# Fitting a minibinder to a dienelactone hydrolase family protein

A binder for this site has a mixed chemical problem to solve. The target, a dienelactone hydrolase family protein from Bacillales, presents strands rich in leucine, isoleucine and valine, along with helices where oily and aromatic side chains sit among charged ones. A partner has to cover the hydrophobic surface without leaving charges or backbone hydrogen-bonding groups buried and unpaired.

Target sequence: MLQILKNSSHLIIVIHEIYGINQHMENFCNLLSKQDFDVICPNLLEGEQPFNYSEEEIAYLHFMKNVGFSEAVRKIKNLLLDVKNEYEKNIFDWI

The starting design, a 93-residue minibinder: MSEIEKLAEEFIEEFSKELKKEGVNVRLERKGDTIFIEINLELKDENFEEITDNILNAAGKVAMKIFEKFEKKYGKKFLRKIFFKIHLIIIEI

Structure prediction before any mutation:
Amino acid sequence: MLQILKNSSHLIIVIHEIYGINQHMENFCNLLSKQDFDVICPNLLEGEQPFNYSEEEIAYLHFMKNVGFSEAVRKIKNLLLDVKNEYEKNIFDWI
Amino acid sequence: MSEIEKLAEEFIEEFSKELKKEGVNVRLERKGDTIFIEINLELKDENFEEITDNILNAAGKVAMKIFEKFEKKYGKKFLRKIFFKIHLIIIEI
């Protein structure tokens, strides 16, 4: 999971491409954070290593067969609940 | 406009239309070959969990439906190129 937390009043959840959290996604998240956003990009893949862009078919099949839309949605929902709980615990420290 | 960009525009139209049928209105925008989905949520909303659940379940359901439709219409090779270029962004307010 990629996180750029700077105590912003706004958070962006970035959904990575089928390739996972690669340099492109890191660069994109960094650009958003420079506009005064907190940024979180969850890893929706089953593994920690991203696919190479030359591995388009393998990345696509991994998503469709090993991840699936339902599991991706479940991960994002759990992330948002964790974010809400973390925000509520630290509200005095974050103002 | 490139073939991928035209396909991205069609995806946006279909995705937005199907989300609206699920009672979800979100802003969709294309910049080049990249698709942005803007979902504005407020963490302090007492209904935050219900709102996020409804939006995300609808988005997942619609995504599955649209990908099946596009796969049938354009084949897997074409769909892989769209999926390569799509970024979903959730913005909190």
């Amino acid at each position: 999971m990629l996180q750029i937390l700077k105590n912003s009043s706004h958070l962006i959840i970035v959904i990575h491409e089928i390739y996972g959290i690669n340099q492109h996604m890191e660069n994109f998240c960094n650009l958003l954070s420079k506009q005064d956003f907190d940024v979180i990009c969850p890893n929706l893949l089953e593994g920690e290593q991203p696919f190479n862009y030359s591995e388009e078919e393998i990345a696509y099949l991994h998503f469709m067969k090993n991840v699936g839309f339902s599991e991706a949605v479940r991960k994002i929902k759990n992330l948002l609940l964790d974010v809400k709980n973390e925000y509520e615990k630290n509200i005095f420290d974050w103002i | 406009m490139s073939e991928i960009e035209k396909l991205a525009e069609e995806f946006i139209e279909e995705f937005s239309k199907e989300l609206k049928k699920e009672g979800v209105n979100v802003r969709l925008e294309r910049k080049g070959d990249t698709i942005f989905i803007e979902i504005n949520l407020e963490l302090k909303d007492e209904n935050f969990e219900e709102i996020t659940d409804n939006i995300l379940n609808a988005a997942g359901k619609v995504a599955m439906k649209i990908f099946e439709k596009f796969e049938k219409k354009y084949g897997k090779k074409f769909l892989r190129k769209i999926f390569f270029k799509i970024h979903l962004i959730i913005i909190e307010i």

All structures and binding outcomes here are computer predictions, and none has been measured. Each variant makes one or more replacements in the running best, initially the starting design, and is compared with it.

## 1. L43M, K76A and H87L

This variant is predicted to be a stronger binder than the starting design. In the binder's third strand, H87 only grazes the target's I15, whereas L87 lies against it and forms a backbone hydrogen bond with it. Loop residue M43 keeps the leucine's contacts with target V83, K84 and Y87, but loses a backbone hydrogen bond to K84. A76 brushes target Y60, which gains a hydrogen bond from binder E71.

Better strand pairing is a plausible cause, though no replacement is tested alone. All three carry forward.

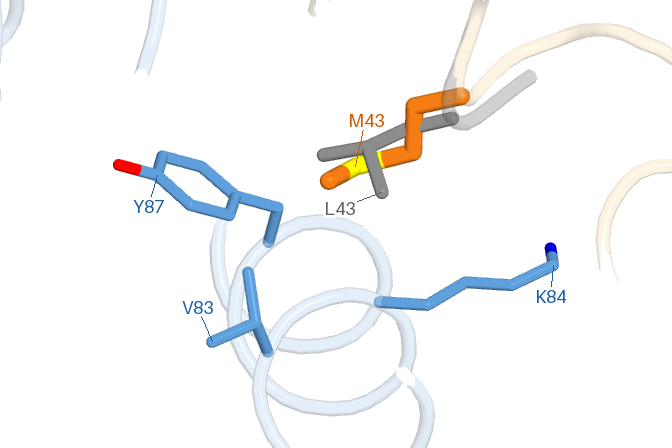
L43M beside target V83, K84 and Y87, with the old side chain gray, the new one orange and target residues blue. In every panel, a dashed line is a polar contact in that particular model; the text goes by what most predictions agree on, which may be fewer bonds.

## 2. K81Q, L87S and I89S

These replacements weaken predicted binding. Binder L87 and I89 pair with the backbone of target I15 and I13 and rest against those residues. The serines lose both hydrogen bonds and only skim the target's strand, while Q81 gives up a faint touch on target E56. Serine offers little hydrophobic surface and favors strands less than isoleucine does, which probably loosens the pairing. The running best stays.

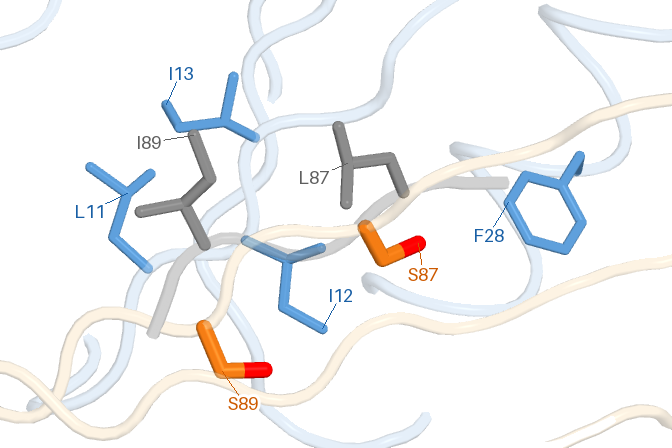
I89S and L87S near target L11, I12, I13 and F28, with the old binder laid onto the new pose.

## 3. F67L, F83L and K85R

Engagement with the target likely fades in this variant. L67, in the binder's second helix, still meets target F69. On the third strand, L83 keeps target I18 but trades F63 for Y60, and R85 stays as marginal as the lysine. The hydrogen bond from binder E71 to target Y60 disappears. Removing two aromatic rings may loosen this region, but the loss cannot be assigned to one replacement, and none is kept.

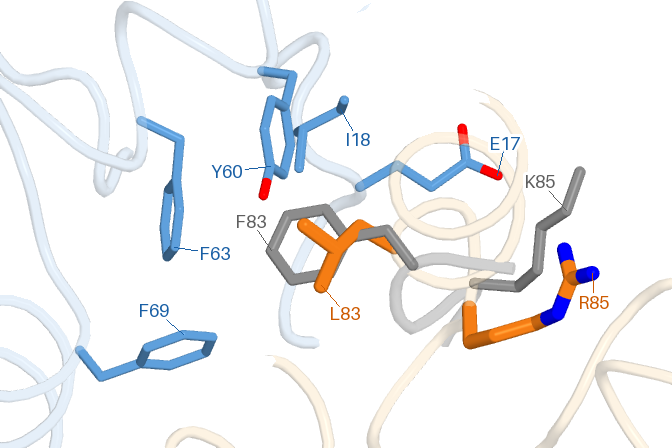
F83L and K85R with target E17, I18, Y60, F63 and F69.

## 4. I93L

The computed verdict on I93L is steady binding. The binder's last residue keeps its backbone hydrogen bond to target S9 and its contacts with S9 and Y87, and the leucine also reaches H10 and L11. The extra contact brings no evident benefit, so I93 remains.

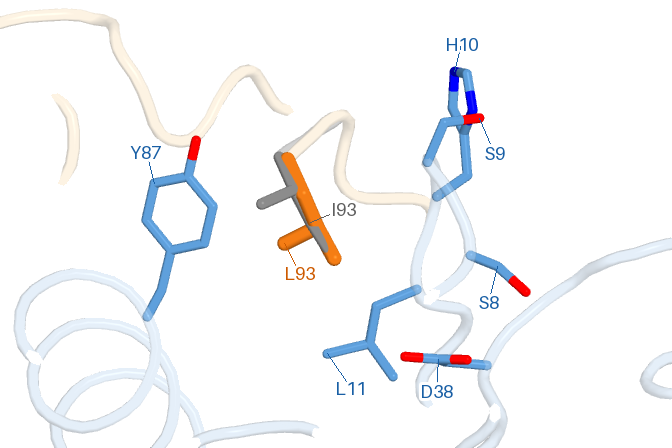
I93L among target S8, S9, H10, L11, D38 and Y87.

## 5. T52G and I86L

With this pair, the binder is likely tighter than the running best. Glycine at 52, in the second helix, nearly gives up the threonine's contact with target L80, but binder L41 and L56 now reach that leucine. On the third strand, L86 meets target F28 just as isoleucine does. Binder D53 stays against target K77, though their salt bridge is lost.

Removing the threonine may let larger hydrophobic neighbors close around the target's helix, although I86L could also contribute. Both carry forward.

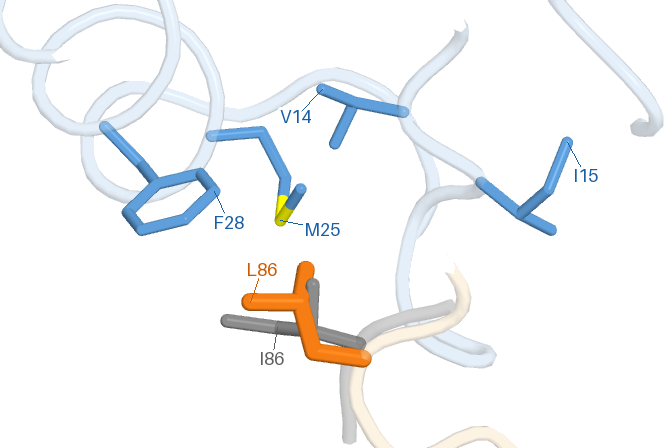
I86L near target V14, I15, M25 and F28.

## 6. L41F, M64W and L88P

This combination sharply lowers predicted affinity. No reliable bound structure emerges, so the new contacts are unknown. In the running best, L41 touches target L80, M64 touches target F69, and L88 sits against target I12, V14 and F28. Proline lacks a backbone NH and distorts strands, making L88P a natural suspect, but the two bulkier aromatics could also crowd the interface. All three are dropped.

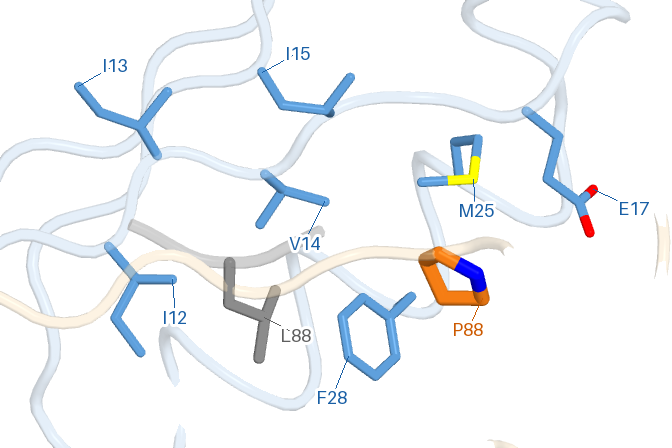
L88P near target I12, I13, V14, I15, E17, M25 and F28, with the variant laid onto the earlier design's pose.

## 7. K85M

K85M gives an equally effective binder in the prediction. The strand lysine has no consistent partner here, and methionine only brushes target E17. Elsewhere, binder F36 gains contact with target F28, while binder K81 loses a salt bridge to target E56. These shifts appear to balance, and K85 stays.

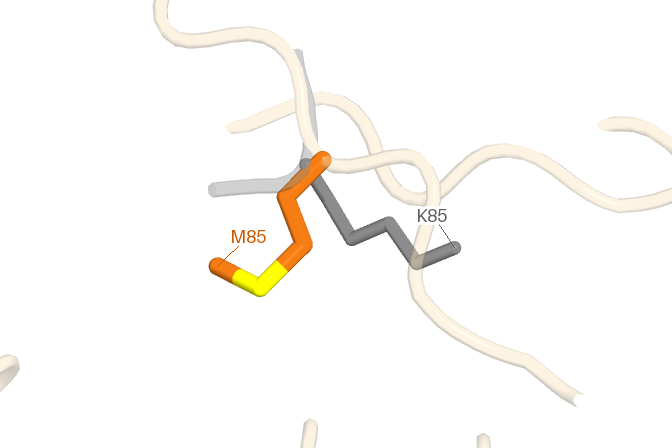
K85M, with no target residue close enough to be drawn.

## 8. D33V, E49L and L88I

Together, these improve predicted binding. E49, in the binder's second helix, hardly reaches target L81 and K84, whereas L49 settles against L80, L81 and K84. Leucine suits a patch made of two leucines and, presumably, the hydrocarbon stem of a lysine. I88 keeps target I12 and V14 but lets go of F28, and binder K85 gains a salt bridge to target E17. Loop position 33 has no lasting target contact in either form.

E49L offers the clearest explanation, though it is not isolated. All three enter the running best.

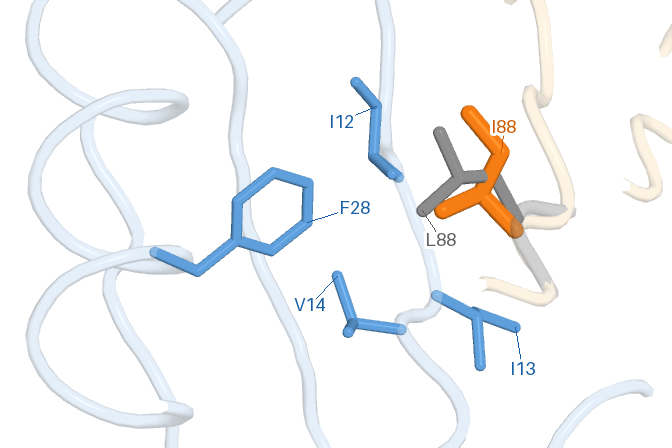
L88I beside target I12, I13, V14 and F28.

## 9. R80S, K85M and E92D

This variant's engagement with the target likely remains steady. S80, in the third helix, still touches target E56 and Y60 but loses E57 and the arginine's salt bridge to E56. M85 exchanges the salt bridge to target E17 for packing against E17, M25 and F28. D92 trades contact with target H10 for a backbone hydrogen bond to S9. The salt bridges seem replaceable, at least when other contacts form. The running best is unchanged.

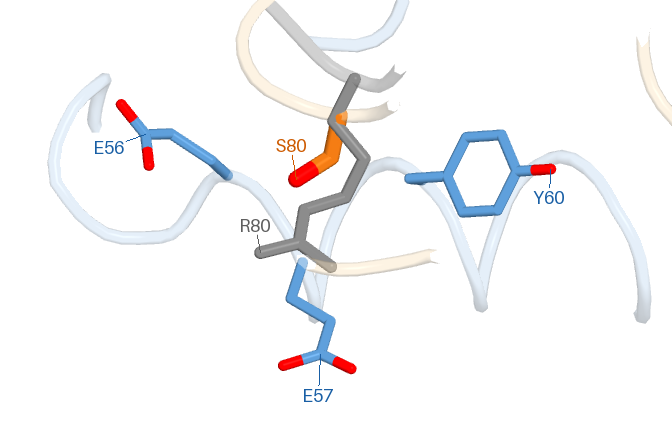
R80S with target E56, E57 and Y60.

## 10. M64K and I93L

Predicted binding is again steady with these two replacements. K64 lies against target F69 as methionine does, probably using its long hydrocarbon stem. L93 keeps the backbone bond to target S9 and adds contact with L11, while binder K85 loses its salt bridge to target E17. Neither replacement is adopted.

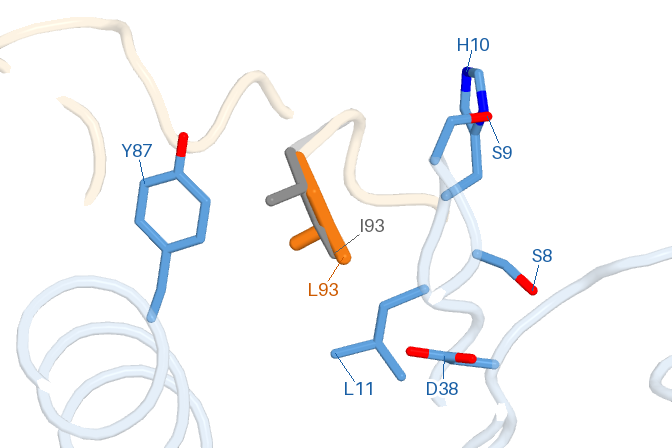
I93L with target S8, S9, H10, L11, D38 and Y87.

## 11. N57D

N57D likely leaves the binder on par with the running best. In the second helix, asparagine's hydrogen bond to target K77 becomes a salt bridge from aspartate. Opposite charges attract, but they also pay to shed water, which may explain why the ion pair does no better than the neutral bond. N57 stays.

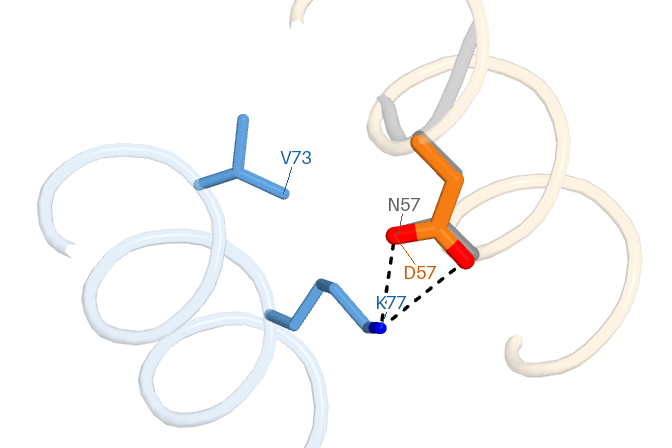
N57D beside target V73 and K77.

## 12. F48L, N57A and R80L

These three lower predicted affinity. L48 still touches target K84, but A57 cannot form the hydrogen bond to target K77. Binder L80 keeps the arginine's contacts with target E56, E57 and Y60 without the salt bridge. Binder M43 and L56 also lose contact with target V83 and L80, respectively.

Variant 9 tolerates losing the same arginine, so the missing hydrogen bond or thinner packing may matter more. The variant is set aside.

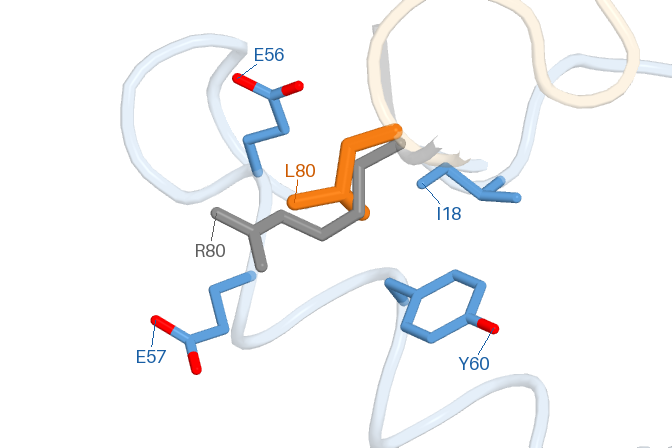
R80L near target I18, E56, E57 and Y60.

## 13. M64E and E92D

The pair is expected to bind about as well as the running best. E64 still meets target F69, and D92 hydrogen-bonds to target H10, which the glutamate simply rests against. The salt bridge from binder K85 to target E17 is lost. Position 64 accepts either charge, suggesting that it is partly exposed to water. Neither replacement carries forward.

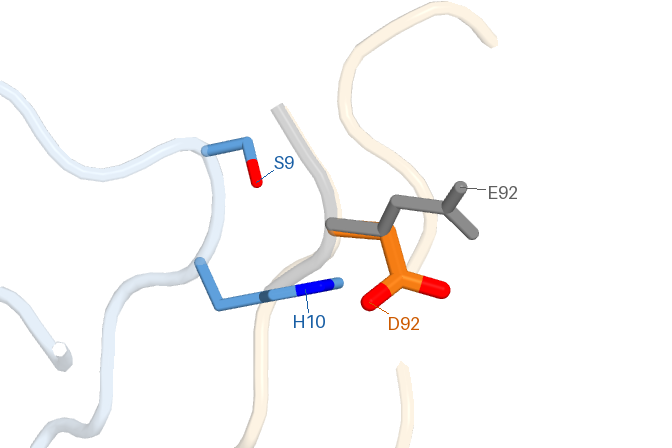
E92D beside target S9 and H10.

## 14. L56Y, F84I and K85Y

Predicted binding weakens greatly with this set. Y56 keeps the leucine's contacts with target I76, K77 and L80 and extends to V73. However, binder L41 loses target L80, and binder N57 loses its hydrogen bond to target K77. On the third strand, I84 touches target E17, while Y85 gives up the salt bridge to it.

That bridge is dispensable in other variants, so a likelier explanation is that the larger tyrosine at 56 disturbs the fit between the helices. The strand replacements may share the blame, and none is kept.

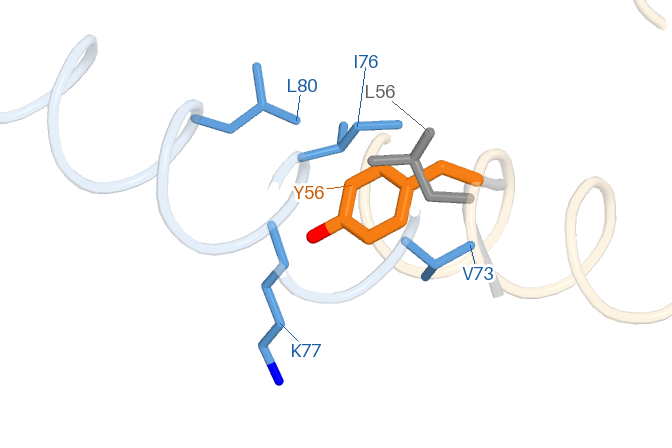
L56Y against target V73, I76, K77 and L80.

## 15. D53K, L56K and I89L

Engagement with the target likely falls steeply here, and the prediction yields no trustworthy complex. In the running best, D53 touches target K77, L56 lies against target I76, K77 and L80, and I89 pairs with target I13. Two new lysines would bring positive charge close to the target's K77, one of them in a hydrophobic spot. That seems more disruptive than I89L, but it remains an inference. The running best stands.

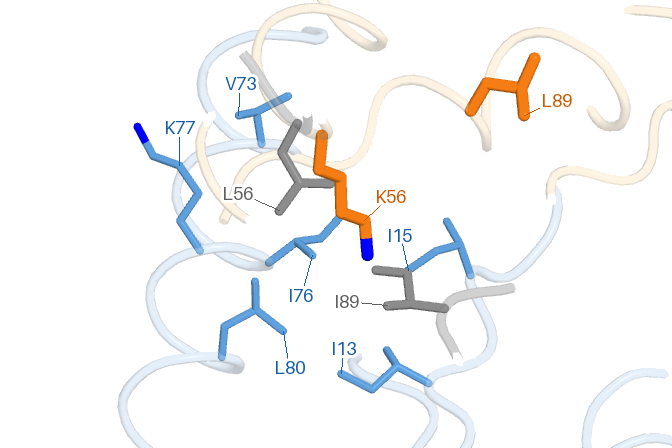
L56K and I89L near target I13, I15, V73, I76, K77 and L80, with the variant laid onto the earlier design's pose.

## 16. I91K

The computed verdict on I91K is improved binding. I91 pairs with the backbone of target L11 and touches L11 and I13, whereas K91 rests against H10. The change reaches well beyond that position, because the binder's strand now pairs with the target one residue out of its former register. L86, I88 and I90 bond to target I15, I13 and L11, taking over from positions 87, 89 and 91. Binder F83 gains target E17 and Y19, and binder F36 gains target F28.

Lysine probably disfavors the isoleucine's hydrophobic seat, and a run of neighboring leucines and isoleucines lets the strand slide while keeping that seat filled. I91K carries forward, and this time the gain belongs to a single replacement.

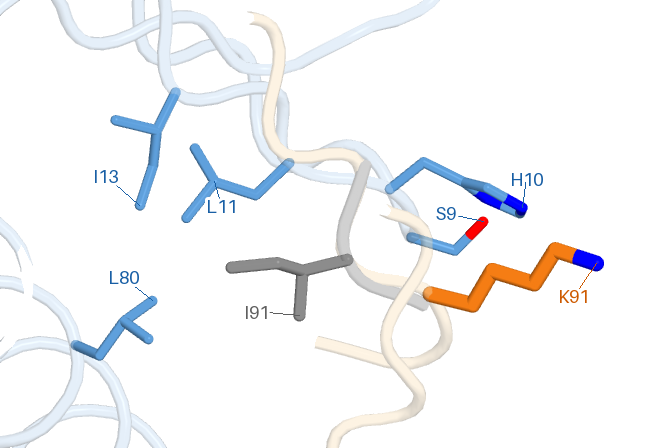
I91K near target S9, H10, L11, I13 and L80.

## 17. F83L

F83L likely puts the binder level with the running best. At the start of the third strand, leucine keeps target E17 and Y19 but loses Y53. The ring appears unnecessary in this arrangement, which hints that the other replacements matter more in variant 3, although that variant precedes the register shift. F83 stays.

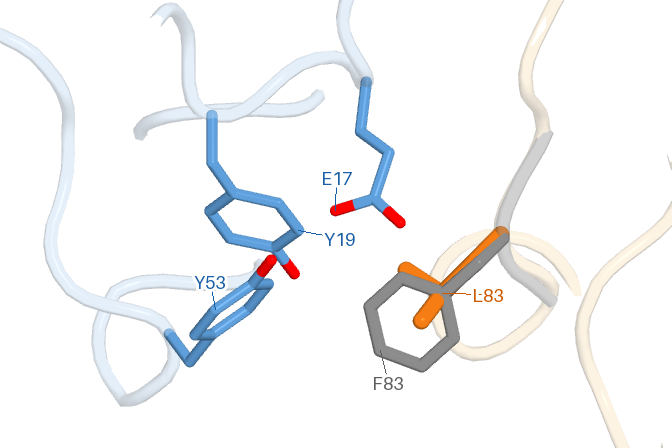
F83L with target E17, Y19 and Y53.

## 18. M43I, I90L and E92K

These replacements leave predicted affinity about unchanged. I43 keeps target V83, K84 and Y87 but loses a backbone hydrogen bond to K84, and L90 preserves the pairing with target L11. K92 adds a salt bridge to target D38 and a hydrogen bond to the backbone of S8, while neighboring binder I93 loses its hold on target S9, H10 and L11. The gains and losses at the tail may cancel, and nothing is adopted.

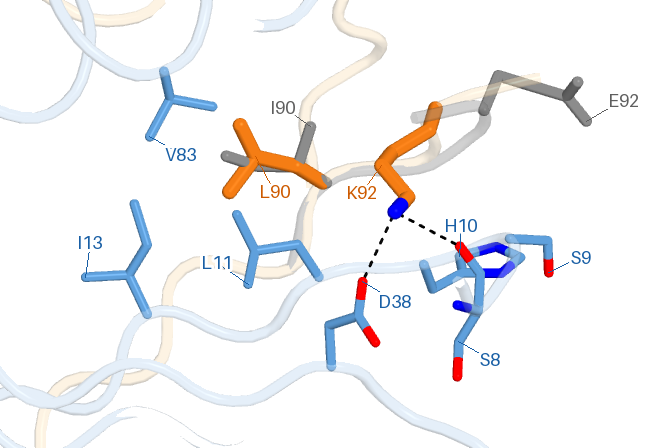
I90L and E92K among target S8, S9, H10, L11, I13, D38 and V83.

## 19. A76I, R80F and I89T

This variant is modelled as an equally effective binder. In the third helix, I76 touches target E57 as well as Y60. F80 keeps target E56, E57 and Y60 and adds a hydrogen bond from its backbone to target Y19. On the strand, T89 retains only a light touch on target I12. Position 89 no longer pairs with target I13, which may be why it tolerates a polar, strand-friendly threonine. The running best holds.

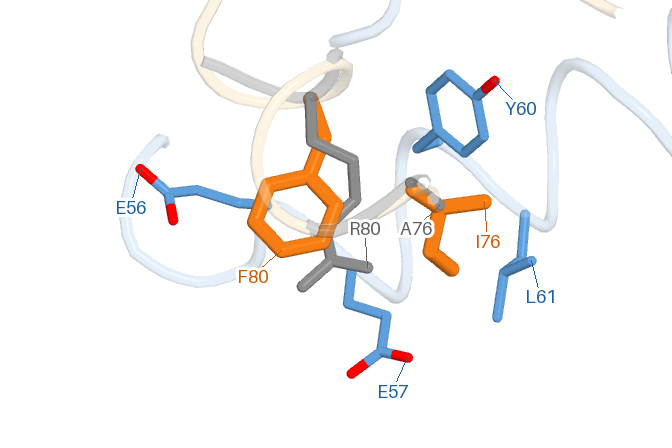
R80F and A76I near target E56, E57, Y60 and L61.

## What this target wants

The overall best is variant 16, which carries D33V, L43M, E49L, T52G, K76A, I86L, H87L, L88I and I91K. It is predicted to bind far better than the starting design, with a confidently modelled interface.

Final sequence: MSEIEKLAEEFIEEFSKELKKEGVNVRLERKGVTIFIEINLEMKDENFLEIGDNILNAAGKVAMKIFEKFEKKYGAKFLRKIFFKLLIIIKEI

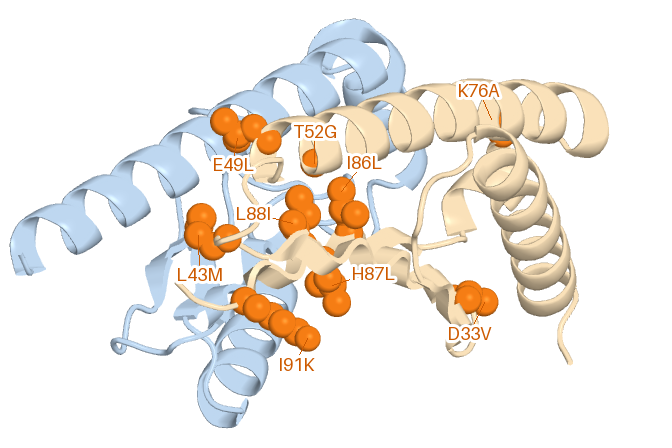
The final complex, with the target pale blue, the binder pale orange and side chains that differ from the start shown as orange spheres.

The predictions favor a hydrophobic strand paired with the target's own. Binder L86, I88 and I90 supply backbone hydrogen bonds to target I15, I13 and L11, while binder L87 and I89 cover target I12, V14 and F28. Lysine at 91 appears to set this register, and the binder's last two residues hold target S9.

They also favor aliphatic side chains at binder positions 41, 43, 49 and 56 against the target helix running from I76 to Y87, with glycine at 52 apparently leaving them room. Target K77 accepts asparagine or aspartate at binder position 57. Around target Y60 and F69, the design retains F67 and E71, while nearby positions 64 and 80 tolerate varied chemistry. New salt bridges and added contacts at the tail show no clear predicted benefit.

The replacements to avoid are serine or proline in the middle of the pairing strand, tyrosine or lysine at 56, and added positive charge facing target K77. Each appears only alongside other replacements, so these cautions are inferred from combinations that the predictions disfavor.